# A nanobody against the barnase inhibitor of Bergeyella cardium

An acidic surface is awkward to bind, because every carboxylate that gets covered gives up water and needs a polar partner in return. This site on the barnase inhibitor from Bergeyella cardium mixed such groups with nonpolar and aromatic side chains, spread over helix, strand and loop. The binder was a nanobody of 116 residues.

Target sequence: MNLYIDFVDIGDSEDFYTQLKEKLNLPESFNHSPEALLDYISTEVEHPLHIEFINMSVEQLDTFEDLLTALEDTEEEVEGFSFSYYLEQYED

Starting nanobody: EVQLVESGGGQVETGGSLRLSCQASGSTFDIKVMAWFRQRPGKEREFVATIRRRSGSTTYGSSVKGRFTISRDNAKSTVYLQMNSLKPEDTAVYYCYALQDGIESWGQGTQVTVSS

Predicted complex (target, then binder):
């Protein structure tokens, strides 16, 4: 399974979890926390799973540093899970 | 606050290499992201490369990927940009950038000129 999260309209962690829950059809009660996401990746989801963040800004790297670190750590710990992120090119 | 000072710019022939340095000083502990941007003649500032301070993870603009390498020395609060296989299109002012809890810091820029 490939999951793409588009950061073009993500301003904060609430926006991120809103898009995530929509794309994974998660219940409204799903906790908006890195712990809930990592537990889901480790125990609930069918593998292989690839999560890819697209159109991130440099500012969003700062805002989401802890989430990025947690996903990278999980990639090393959970077989069948992979994570990548890519920045948007700045244009005229 | 954080002050950024770039060095290493200059003139080089097509196909040549340059190495840029950026030293951060001041309250550098909380810097999470450092980056290089550039402004080509008549263009807006554009992203070149980033490095996340803690993990060392890097990203690159599509036009420089495979030719440029960003690196860091956290003990010296310094980032580097190794620029190989330079093209005339790489001619620009290169700016060092740091981001600390949403607060941006920019260097004054260093000129890189790539001649045909």
């Amino acid at each position: 399974m490939n999951l793409y999260i588009d950061f073009v309209d993500i301003g904060d962690s609430e926006d991120f979890y809103t898009q995530l829950k929509e794309k994974l059809n998660l219940p409204e009660s799903f906790n908006h926390s890195p712990e809930a996401l990592l537990d889901y990746i480790s125990t609930e989801v069918e593998h292989p799973l690839h999560i890819e963040f697209i159109n991130m800004s440099v500012e969003q790297l700062d805002t989401f540093e802890d989430l990025l670190t947690a996903l990278e750590d999980t990639e090393e710990e959970v077989e069948g899970f992979s994570f990548s992120y890519y920045l948007e090119q700045y244009e005229d | 606050e954080v002050q950024l000072v770039e060095s290493g710019g200059g003139q080089v022939e097509t196909g040549g290499s340059l190495r840029l340095s950026c030293q951060a000083s001041g309250s550098t502990f909380d810097i999470k992201v450092m980056a290089w941007f550039r402004q080509r003649p008549g263009k807006e500032r554009e992203f070149v490369a980033t490095i996340r301070r803690r993990s060392g993870s890097t990203t690159y603009g599509s036009s420089v990927k495979g030719r440029f390498t960003i690196s860091r020395d956290n003990a010296k609060s310094t980032v580097y940009l190794q620029m190989n296989s330079l093209k005339p299109e790489d001619t620009a002012v290169y700016y060092c950038y740091a981001l600390q809890d949403g607060i941006e810091s920019w260097g004054q820029g260093t000129q890189v000129t790539v001649s045909s």

Nothing was tested at the bench, so all structures and effects on binding are computed predictions. Residues are numbered sequentially along each chain, not by an antibody scheme, and every substitution is in the nanobody.

## R54T and S55G

In CDR2, Arg54 only grazed the target's Glu65, and Ser55 its Glu72. The double mutant was predicted to bind less tightly than the starting design. Thr54 brushed Glu65 and Thr69, while Gly55 made no lasting contact. The nanobody's Ser57 gained a hydrogen bond to Glu72, but its Asp101 lost a backbone hydrogen bond to Asp62. Removing positive charge or loosening the loop could each have been responsible.

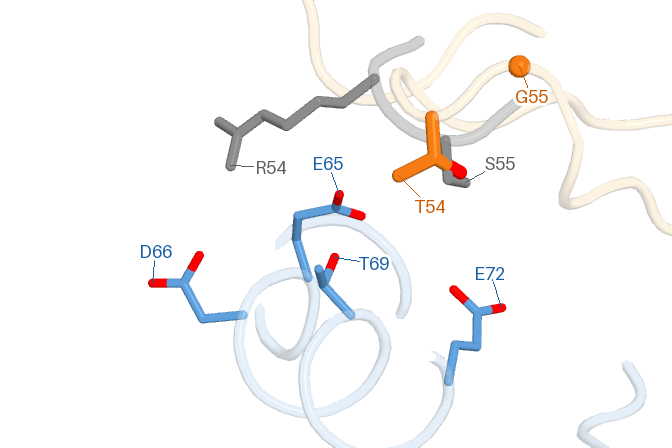
R54T and S55G near the target's Glu65, Asp66, Thr69 and Glu72, with old side chains gray, new ones orange and target residues blue. In every panel, a dashed line is a polar contact in that particular model; some don't hold up in repeat predictions, and the text doesn't count them.

## R52G

Arg52 in CDR2 formed salt bridges with the target's Glu65 and Glu72, lay against Leu68, and hydrogen-bonded to Thr69 and Tyr85. Here the predicted result was a large loss of binding. The variant could not be placed reliably on the target, probably because glycine replaced neither the guanidinium group nor the aliphatic stem that had tied these residues together.

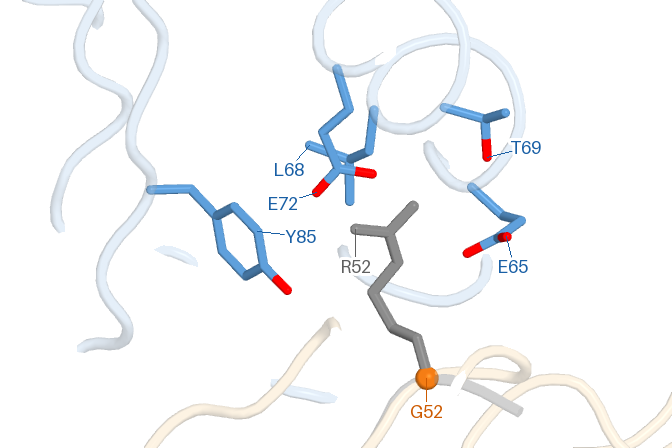
R52G laid onto the earlier design's pose, with the target's Glu65, Leu68, Thr69, Glu72 and Tyr85.

## V33G

Val33 in CDR1 rested against the target's Leu61 and Asp62. With glycine there, modelled affinity fell steeply, and no dependable binding mode emerged. Losing the branched side chain plausibly left a cavity over Leu61 and made the backbone more flexible.

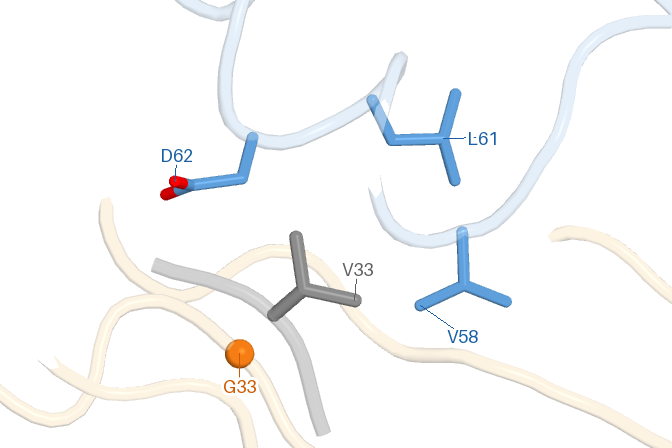
V33G with the target's Val58, Leu61 and Asp62.

## T50P and S57E

Within CDR2, Thr50 touched the target's Val58 and Leu61, and Ser57 hydrogen-bonded to its Tyr85. This pair came out as probably looser than the starting design, still the best so far. Pro50 met Leu61 and Leu87 but left Val58, and Glu57 merely skimmed Tyr85. Proline may have distorted the backbone, or the acidic surface may have repelled glutamate; the pairing did not distinguish these.

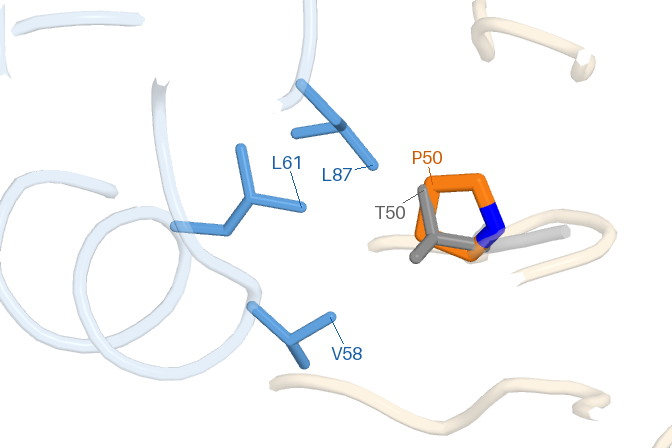
T50P with the target's Val58, Leu61 and Leu87.

## G102F

Gly102 in CDR3 made a backbone hydrogen bond to the target's Asp62. The phenylalanine mutant was expected to bind less tightly than the best design so far. Phe102 made only glancing contact with Asp62 and Thr63, and the backbone bonds from both 101 and 102 disappeared. The nanobody's Phe47 and Thr50 also came away from Val58, suggesting that the ring had displaced the loop and shifted the interface.

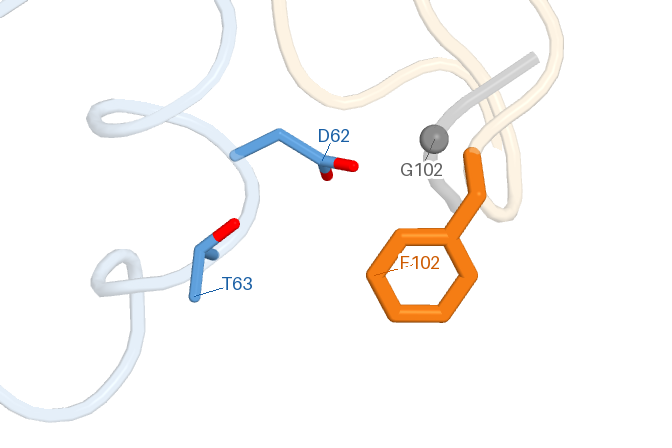
G102F with the target's Asp62 and Thr63.

## L99S

Leu99 in CDR3 lay against the target's Glu59 and Asp62. The prediction for serine was enhanced binding, and this became the best design so far. Ser99 stayed against Asp62 and hydrogen-bonded to it, while the neighboring Gln100 gained a backbone bond to the same residue. A bulky hydrocarbon had probably been a poor cover for carboxylates, although the smaller size and the new hydroxyl were both candidate explanations.

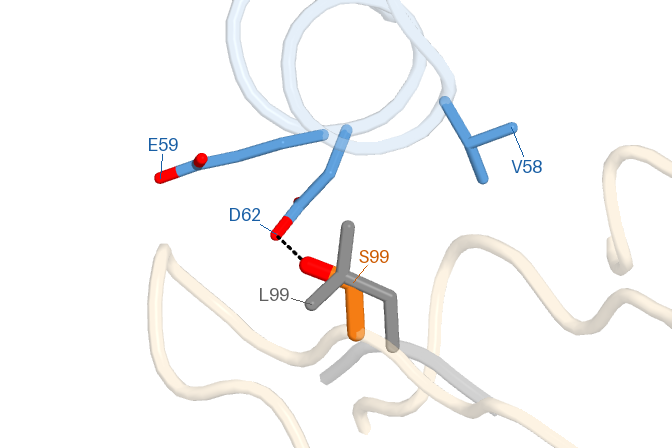
L99S with the target's Val58, Glu59 and Asp62.

## S99A

The new Ser99 touched and hydrogen-bonded to the target's Asp62. With alanine in its place, computed affinity was essentially preserved, and serine was kept. Ala99 still touched Asp62, but the side-chain hydrogen bond went, as did the contacts that the nanobody's Gln100 and Lys32 had made with that aspartate. The earlier gain therefore seemed to come more from removing leucine than from adding a hydroxyl.

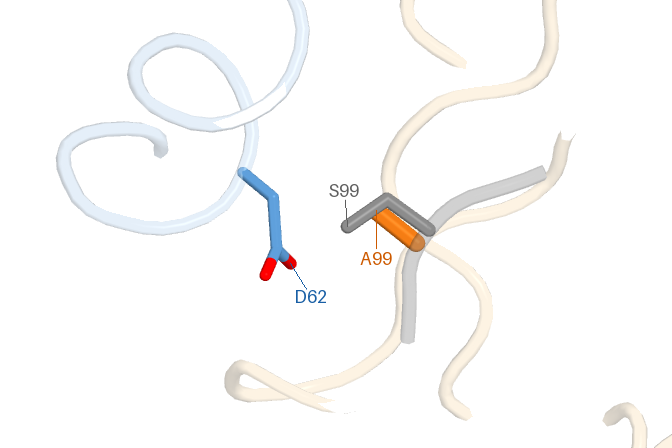
S99A with the target's Asp62.

## Y97E

Tyr97, at the base of CDR3, leaned on the target's Val58. The glutamate variant was probably indistinguishable in affinity from the best design so far, and was not adopted. Glu97 still reached Val58. Elsewhere in the nanobody, Lys32 gained a salt bridge to Asp62, Val33 met Val58 as Phe47 left it, and Thr50 took over Leu87 from Thr59. These exchanges may have balanced out, and the aromatic ring appeared dispensable.

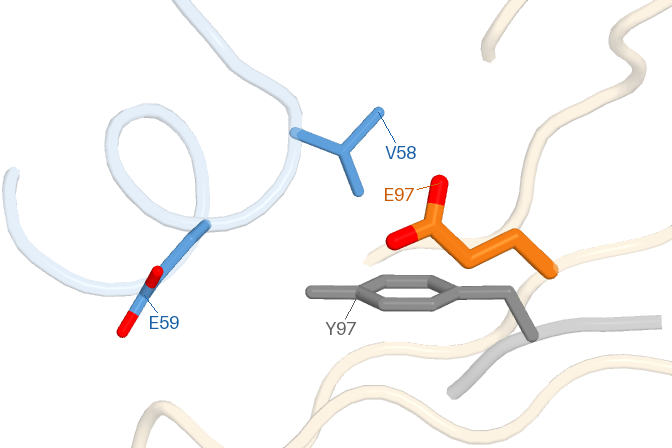
Y97E with the target's Val58 and Glu59.

## Q100R

Gln100 in CDR3 bonded through its backbone to the target's Asp62. The arginine mutant was predicted to bind about as well as the best design so far, so glutamine stayed. Arg100 hardly reached Asp62 and formed no salt bridge. The backbone bond was lost, but the nanobody's Asp101 no longer crowded the like charge of Asp62, which perhaps compensated.

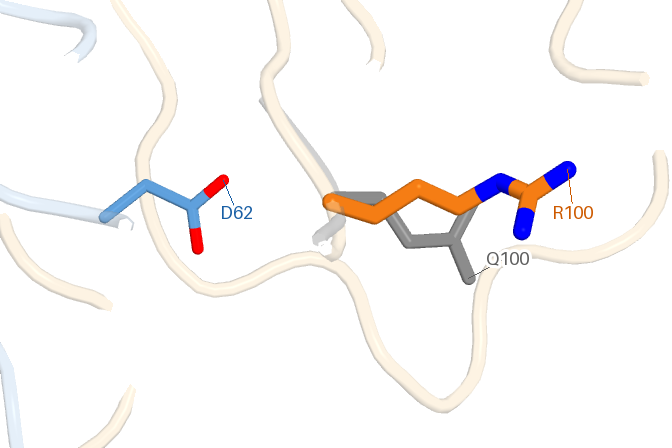
Q100R with the target's Asp62.

## S57R

Ser57 in CDR2 offered a hydrogen bond to the target's Tyr85. With arginine, the prediction was stronger binding, and the substitution joined L99S in the best design so far. Arg57 lay along Glu72 and formed a salt bridge with it, although the Tyr85 bond and the contact between the nanobody's Thr50 and Leu61 were lost. A long cation could apparently reach a carboxylate here, which also fitted the weaker prediction for the pair containing S57E.

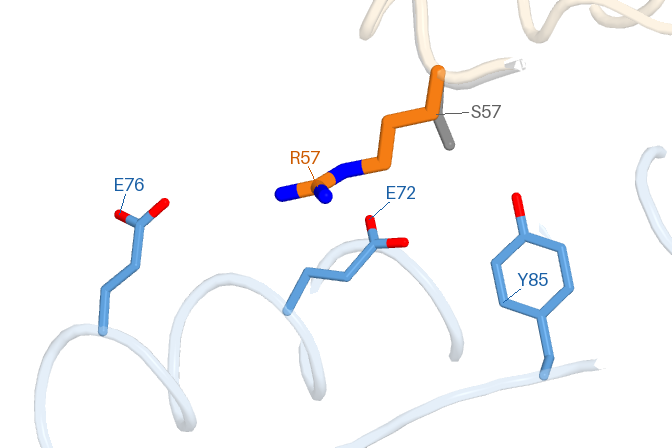
S57R with the target's Glu72, Glu76 and Tyr85.

## S99A with Arg57 present

In this background, Ser99 still touched and hydrogen-bonded to the target's Asp62. On changing it to alanine, modelled affinity again held level, and serine remained. Ala99 kept the contact without the hydrogen bond, and the nanobody's Lys32 and Gln100 again let go of Asp62. Small size still looked like the main requirement.

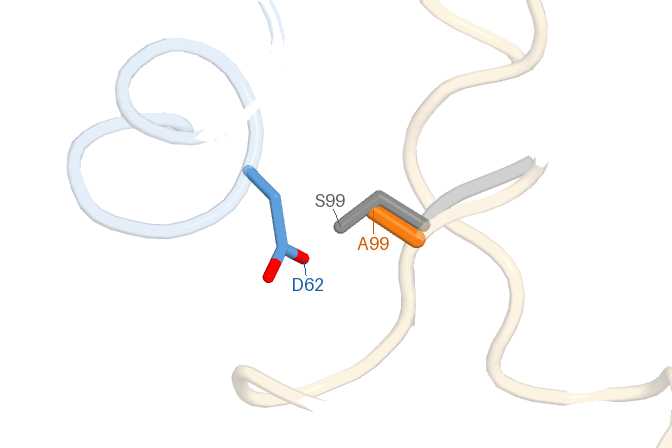
S99A beside the target's Asp62.

## D101N

Asp101 in CDR3 made a backbone hydrogen bond to the target's Asp62 while holding its own negative charge nearby. Asparagine looked probably equivalent in binding and was not carried forward. It retained the backbone bond and removed the like-charge pairing, so that repulsion had presumably cost little.

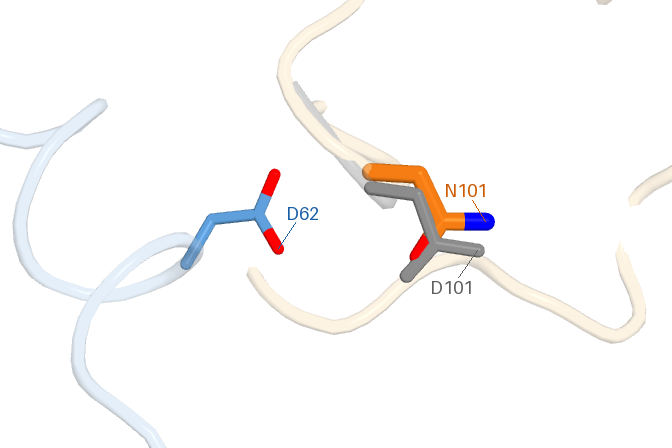
D101N with the target's Asp62.

## F29V and R53P

Neither Phe29 in CDR1 nor Arg53 in CDR2 had a persistent contact with the target. The double mutant was expected to bind more tightly than the best design so far, and replaced it. Val29 and Pro53 made no lasting contacts either, but the nanobody's Thr50 settled against Val58 and Leu61, and its Thr59 against Tyr85. The effect was probably indirect, perhaps through loop shape, and could not be assigned to either substitution alone.

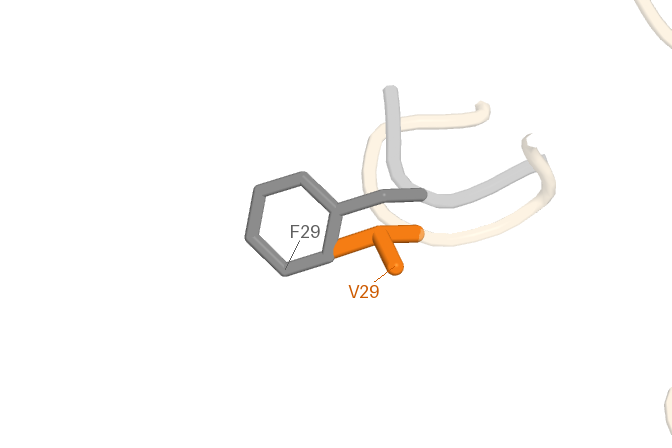
F29V, with no target residue close enough to be drawn.

## Y97R

Tyr97 in CDR3 still rested on the target's Val58. For arginine, the prediction was sharply reduced binding. Arg97 kept that contact, but the nanobody's Phe47 and Thr50 lost Val58, and its Arg40 lost a salt bridge to Asp92. Since glutamate had been tolerated in an earlier background, neither loss of the ring nor burial of a charge as such explained this. Arginine in particular may have unsettled the surrounding packing.

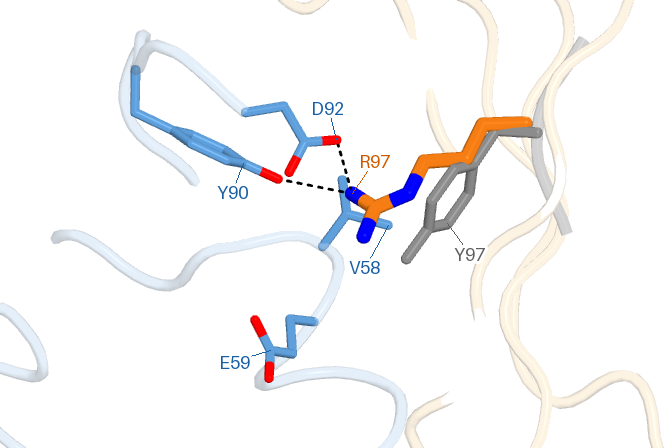
Y97R with the target's Val58, Glu59, Tyr90 and Asp92.

## T50S and D101L

Thr50 in CDR2 covered the target's Val58 and Leu61, while Asp101 in CDR3 sat near Asp62 and bonded to it through the backbone. With both substitutions, computed affinity dropped a long way. Ser50 only brushed Leu61 and Leu87, Leu101 kept the backbone bond, and the nanobody's Glu46 lost Tyr90. Either the missing methyl group or a leucine beside a carboxylate could have been responsible.

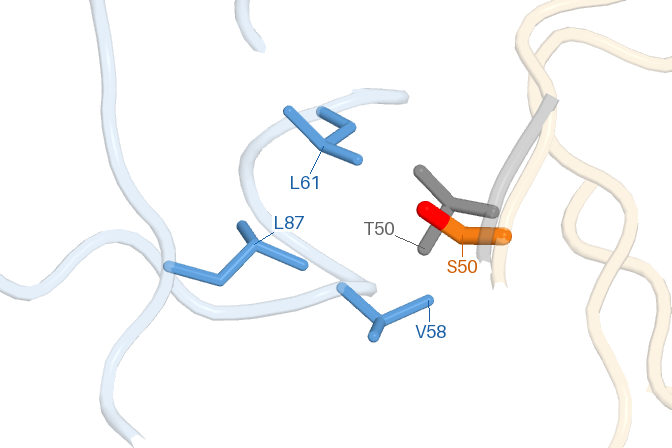
T50S with the target's Val58, Leu61 and Leu87.

## R52G with Arg57 present

Arg52 still bridged the target's Glu65 and Glu72 and contacted Leu68, Thr69 and Tyr85, now with Arg57 also engaging Glu72. The glycine variant was probably far looser than the best design so far, and again had no reliable placement. The added arginine apparently could not stand in for this network.

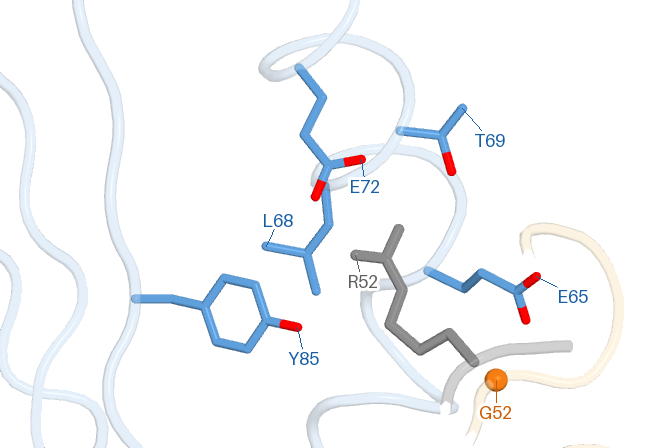
R52G with the target's Glu65, Leu68, Thr69, Glu72 and Tyr85.

## What this target wants from a binder

The best design overall carried F29V, R53P, S57R and L99S. It was predicted to bind far better than the start, with a confidently modelled interface.

Final nanobody: EVQLVESGGGQVETGGSLRLSCQASGSTVDIKVMAWFRQRPGKEREFVATIRPRSGRTTYGSSVKGRFTISRDNAKSTVYLQMNSLKPEDTAVYYCYASQDGIESWGQGTQVTVSS

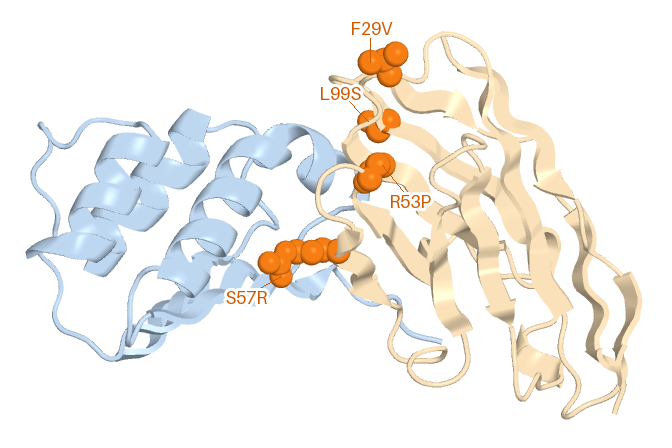
The whole final complex, with the target pale blue, the binder pale orange and side chains that differ from the start as orange spheres.

The predictions favored arginines that reached specific carboxylates. Arg52 anchored the binder at the target's Glu65 and Glu72, and Arg57 ultimately paired with Glu72 and Glu76. Arg54 bridged to Asp66 in the final model, though it was never tested alone. Positive charge was no general remedy, giving nothing at binder position 100 and a large predicted loss at 97.

The target's Val58, Leu61, Leu87 and Tyr90 were best served by close nonpolar packing, supplied by the binder's Val33, Phe37, Phe47, Thr50 and Tyr97. Around the target's Asp62, the predictions favored a small residue at binder position 99, serine or alanine, and glycine at 102 to preserve backbone hydrogen bonding; position 101 accepted aspartate or asparagine. Away from the contacts, Val29 and Pro53 were favored as a pair.

The changes to avoid were glycine at 33 or 52, bulk at 99 or 102, and arginine at 97. Both designs that replaced Thr50 were also predicted to bind worse, although each carried a second substitution.